Client: The target is C02F12.5, a BPTI/Kunitz inhibitor domain-containing protein from Caenorhabditis elegans. Where does my 63-residue minibinder sit on it?

Target sequence: QYACSSELKFGTACSENKTSTKWYYDSKLLFCYPYKYLGCGEGSNSFESNENCLESCKPADQFSCGGNTGPDGVCFAHGDQGCKKGTVCVMGGMVGFCCDKKIQDEWNKENSPKCLKGQVVQFKQWFGMTPLIGRSCSHNFCPEKSTCVQGKWTAYCCQ

Starting binder: GLFRSLSYEELRELSEFLAKKHGKNVSDRQIDKIIKYFKEKEPGSTVLQYLRKFVSFLFRYFR

Predicted structure:
């Protein structure tokens, strides 16, 4: 879909509309992330909710190695003997990818962030509270009175 | 159907196993809500249909 491949646009501040949190599909990491929309000049890659963005842009059969890095082969079982040393089998449906273990470990840590001080800011998803994870602190997705922490691929908020 | 061949606890355990096997960080509370959602919205589903949908859901909604 065209909207899903379009450039992220923050828009411009205007008197008609307040800033708000919206979601966009990031084709580099193949997932939806929050950003602060400034009120006017909305681009096509912009969704009202995490759910709307994922349902519109993320195929349900799409999987990749952590950080959308290239795999080092194909495998057929978790812990598969067919993956080279230093890689692990990350399962999709019936087949998986041999993914760099160090990269995979780093990716998994970013998916479960922990704050040095305070708690990770959550947002409500239809299946419960989920960590609010964005692409970059420069996207201003963290709420007031929280501190954004930038990781290698993604960012989170501590409050 | 096959849906009635598993207890809620058995279905929960299979869902937890699948989430872990696919490397998805899904909490126990989230799994419970997902199971309840599918049971309420698709009560006629077989166990295989549920499991297929659950795996598809994992890849759509979890990094």

Consultant: The site includes the target's loop at Trp126 and Phe127, a helix carrying Leu54 and Glu55, and a patch around Met91. Every structure and outcome here is computed, not measured. We compare each design with the best so far, the template, beginning with your starting binder.

Client: Will the target be bound less tightly after editing binder Tyr61 to Ala and Arg63 to Leu?

Consultant: Yes, far less tightly, by prediction. Tyr61 lies against target Leu54 and Phe127 and hydrogen-bonds to Glu55, while Arg63 rests against target Phe31, Tyr33 and Trp107. The edited binder cannot be placed reliably. The smaller side chains probably leave that surface uncovered, though either edit could be responsible.

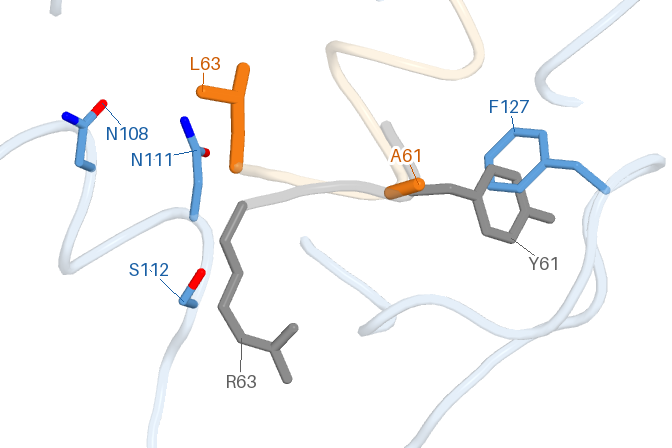
Tyr61 to Ala and Arg63 to Leu, with the old binder overlaid on the new pose, old side chains gray, new ones orange, and target Asn108, Asn111, Ser112 and Phe127 blue. Throughout, dashed lines are the polar contacts of just the one model drawn; the text follows the consensus of the predictions, so the two can differ.

Client: Judge Asn25 to Gln with Ile34 to Leu: does binding drop?

Consultant: No, predicted binding holds about steady. Gln25 keeps the binder loop's hydrogen bond to target Ser112 and also reaches Asn108. Leu34, like isoleucine, meets target Trp126 and Phe127. Both edits preserve the chemistry, and the template stays.

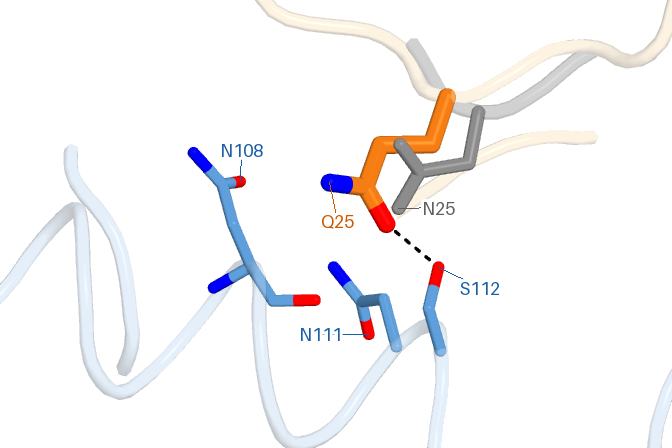
Asn25 to Gln, beside target Asn108, Asn111 and Ser112.

Client: Is Gln30 to Ser with Tyr37 to Lys a gain, a loss or neutral?

Consultant: A large predicted loss. From the binder's second helix, Gln30 touches target Phe127 and hydrogen-bonds to Thr130 and the Met129 backbone, while Tyr37 leans on target Trp126. No dependable arrangement emerges afterward. Shorter reach and a missing ring may both contribute.

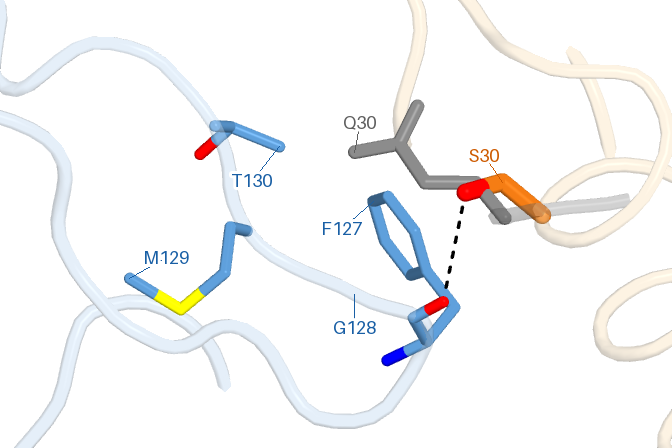
Gln30 to Ser, beside target Phe127, Met129 and Thr130.

Client: Will binding be looser after His22 to Tyr with Tyr37 to Lys?

Consultant: Yes, it is predicted to be looser. In the first helix, His22 hydrogen-bonds to the backbone of target Met91 and Gly92; Tyr22 contacts Val90 and Met91 without those bonds. Lys37 still meets target Trp126 and adds a salt bridge to Glu51, but binder Asn25 loses its bond to target Ser112. Neither edit can be blamed alone.

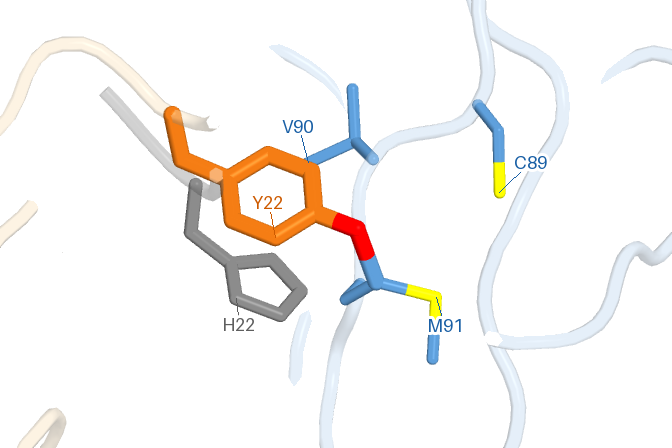
His22 to Tyr, with the old binder overlaid on the new pose, near target Cys89, Val90 and Met91.

Client: Judge Gln30 to Tyr alone: does binding drop?

Consultant: Yes, predicted binding drops sharply. The binder has no trustworthy placement. A bulky, rigid ring probably cannot reproduce glutamine's hydrogen bonds to target Met129 and Thr130.

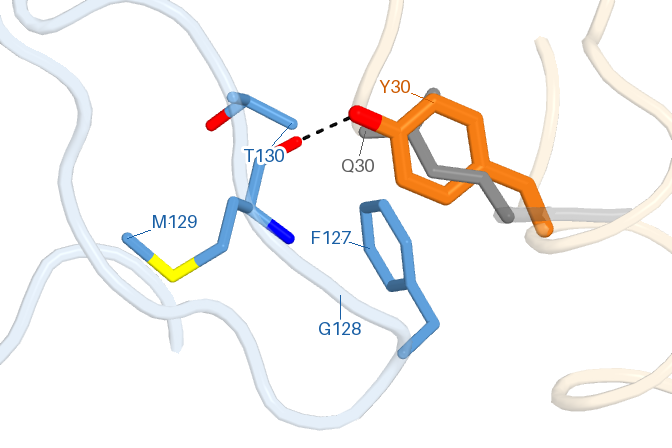
Gln30 to Tyr, beside target Phe127, Met129 and Thr130.

Client: How would you label Lys33 to Asn: gain, loss or neutral?

Consultant: A predicted gain. Lys33, in the second helix, lies against target Phe127 and Gly128. Asn33 stays against Phe127 and hydrogen-bonds to its backbone, so the short amide seems to suit this loop. This design becomes the template.

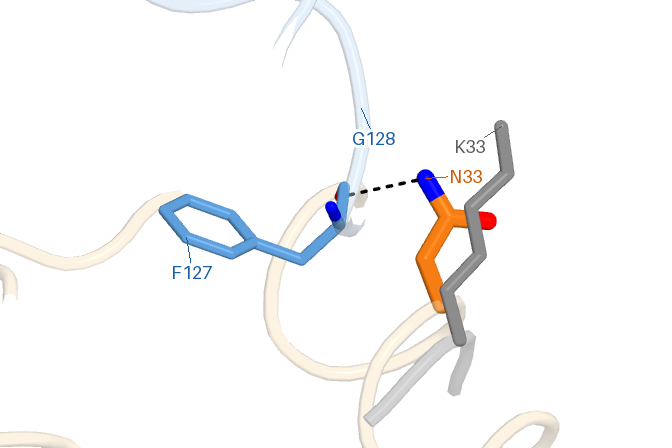
Lys33 to Asn, beside target Phe127 and Gly128.

Client: Will the target be held less tightly after Lys21 to Phe and His22 to Tyr?

Consultant: No, more tightly, as modelled. Phe21 keeps lysine's contacts with target His78 and Met91, while its backbone hydrogen bond moves from Met91 to His78. Tyr22 meets target Met91 and Gly92, as His22 does in this template. Larger rings may cover the methionine better, though the credit cannot be divided. Both edits carry forward.

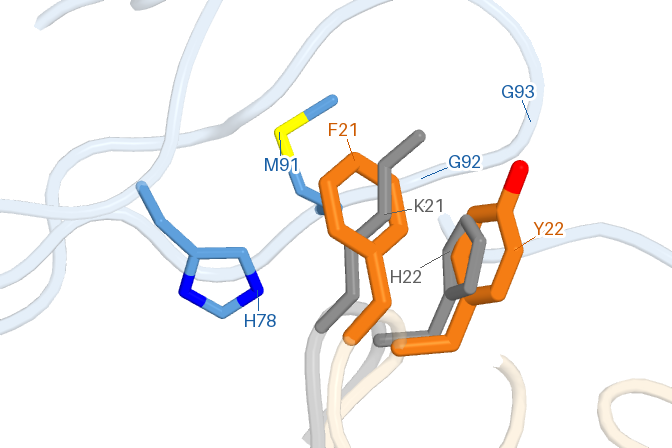
Lys21 to Phe and His22 to Tyr, near target His78, Met91 and Gly92.

Client: Judge Leu48 to Phe: does binding fall?

Consultant: Yes, it is expected to fall. Neither side chain at this third-helix position touches the target consistently, so the contacts don't explain it. Perhaps the ring disturbs the binder's own packing. Leu48 stays.

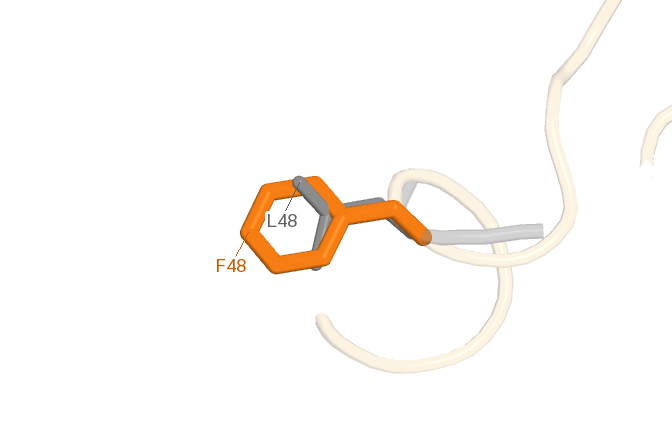
Leu48 to Phe, with no target residue near enough to draw.

Client: Label Ile34 to Leu with Tyr37 to Val: gain, loss or neutral?

Consultant: About neutral in the predictions. Both positions still touch target Trp126, although Leu34 gives up target Phe127. Position 37 apparently manages with a smaller hydrophobic side chain here. The template is unchanged.

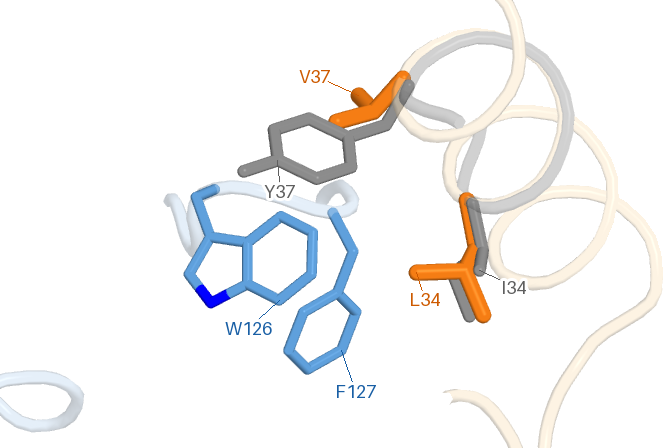
Ile34 to Leu and Tyr37 to Val, beside target Trp126 and Phe127.

Client: Will binding be weaker after Gln30 to Ser and Phe62 to Val?

Consultant: Yes, computed binding is weaker. Gln30 and Phe62 both rest against target Phe127. Ser30 only grazes it and loses the hydrogen bond to target Thr130, while Val62 merely brushes target Phe31. Uncovering Phe127 is a plausible cost, but the edits aren't separated.

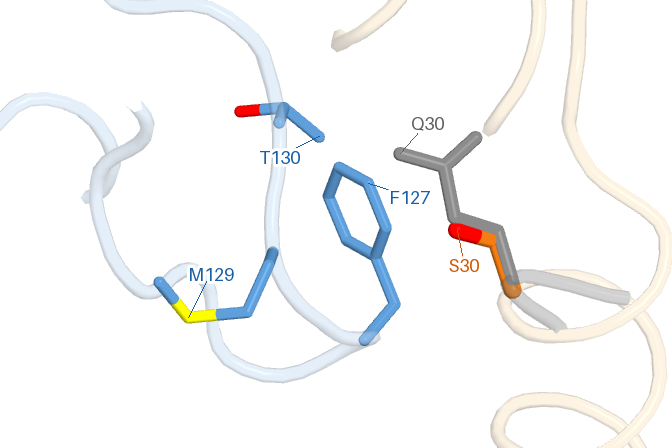
Gln30 to Ser, near target Phe127, Met129 and Thr130.

Client: Judge Arg60 to Asp: does binding drop?

Consultant: Yes, modelled binding drops steeply. Arg60, in the third helix, forms a salt bridge with target Glu55 and hydrogen-bonds to the backbone of Leu54, Glu55 and Lys58. With aspartate, the binder's position is uncertain. A short, negative side chain presumably cannot supply those bonds and may repel Glu55.

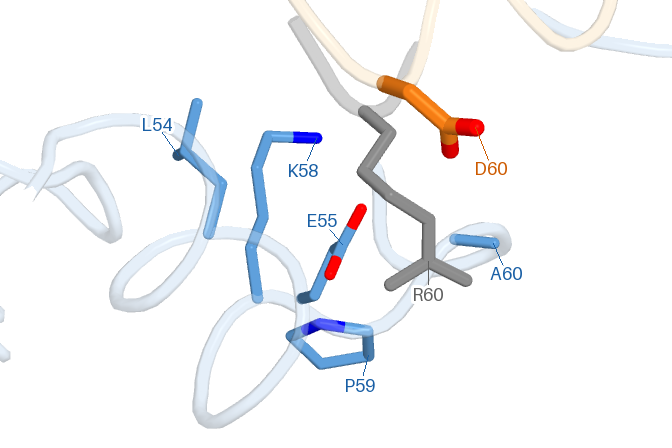
Arg60 to Asp, near target Leu54, Glu55 and Lys58.

Client: Is Tyr22 to Asn a gain, a loss or neutral?

Consultant: A large predicted loss. Tyr22 covers target Met91 and Gly92, whereas Asn22 reaches only Met91, and new contacts elsewhere don't compensate. Glycine leaves the backbone exposed, which may favor a flat ring such as tyrosine or histidine.

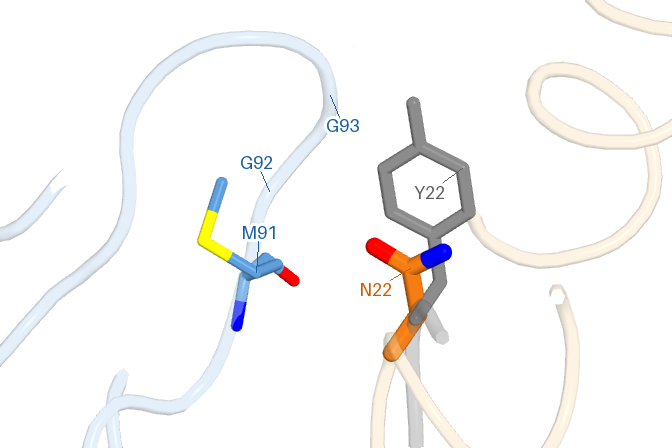
Tyr22 to Asn, beside target Met91, Gly92 and Gly93.

Client: Will the target be bound less tightly after Phe21 to Tyr and Phe57 to Val?

Consultant: No, more tightly, the prediction says. Tyr21 stays against target His78 and Met91 and hydrogen-bonds to the His78 backbone, where Phe21 bonds through its own backbone. Val57, in the third helix, keeps target Trp126 but loses Phe127. The new hydroxyl may help, though neither edit is isolated. Both enter the template.

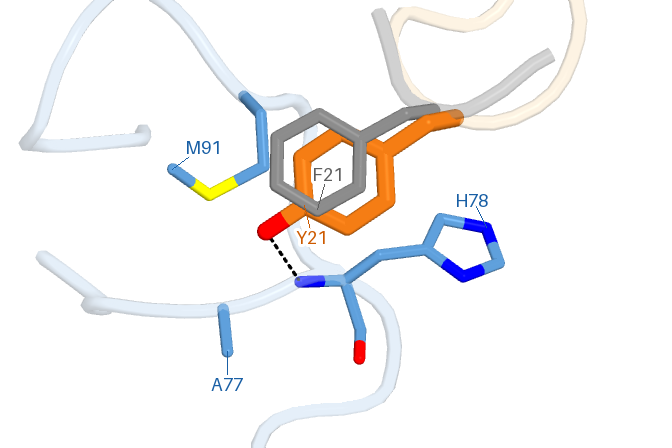
Phe21 to Tyr, beside target Ala77, His78 and Met91.

Client: Judge Gln30 to Ile with Arg60 to Gln: does binding drop?

Consultant: Yes, predicted binding drops greatly. No reliable complex emerges. Isoleucine's side chain cannot hydrogen-bond to target Met129 or Thr130, and glutamine lacks the charge for a salt bridge with target Glu55. Either could account for it.

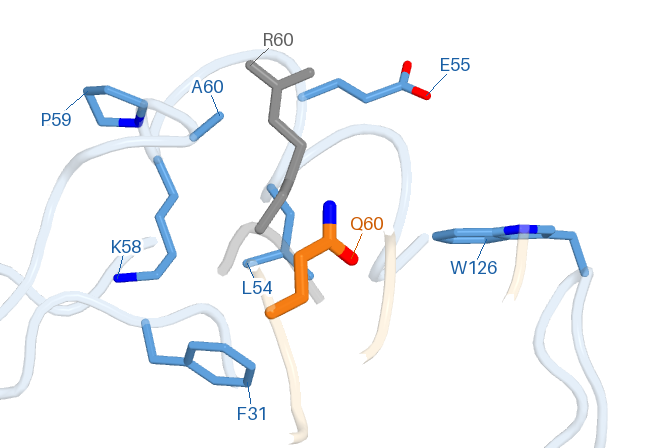
Arg60 to Gln, near target Leu54, Glu55, Lys58 and Ala60.

Client: Which design is best overall?

Consultant: The one carrying Tyr21, Tyr22, Asn33 and Val57. It is predicted to bind far better than the start, with a confidently modelled interface.

Its sequence: GLFRSLSYEELRELSEFLAKYYGKNVSDRQIDNIIKYFKEKEPGSTVLQYLRKFVSVLFRYFR

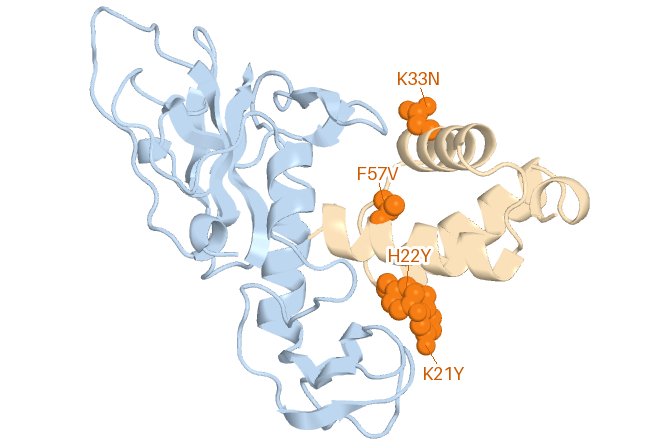
The whole final complex, target pale blue and binder pale orange, with side chains that differ from the start as orange spheres.

Client: What does this target want from a binder?

Consultant: The predictions favor aromatic rings at binder positions 21 and 22, against target His78, Met91 and Gly92. Along the target's Trp126 to Thr130 stretch, they favor hydrogen-bonding amides, Gln30 and Asn33, supported by hydrophobic side chains at 34, 37 and 57, where size seems more negotiable. Binder Arg60 supplies reach and positive charge opposite target Glu55. Binder Tyr61, Phe62 and Arg63 also look worth keeping, though that evidence comes from paired edits.

They disfavor replacing binder Gln30, removing the positive charge at 60, a small side chain at 22, and phenylalanine at 48. Lysine at 37 is suspect too, but appears only alongside other edits.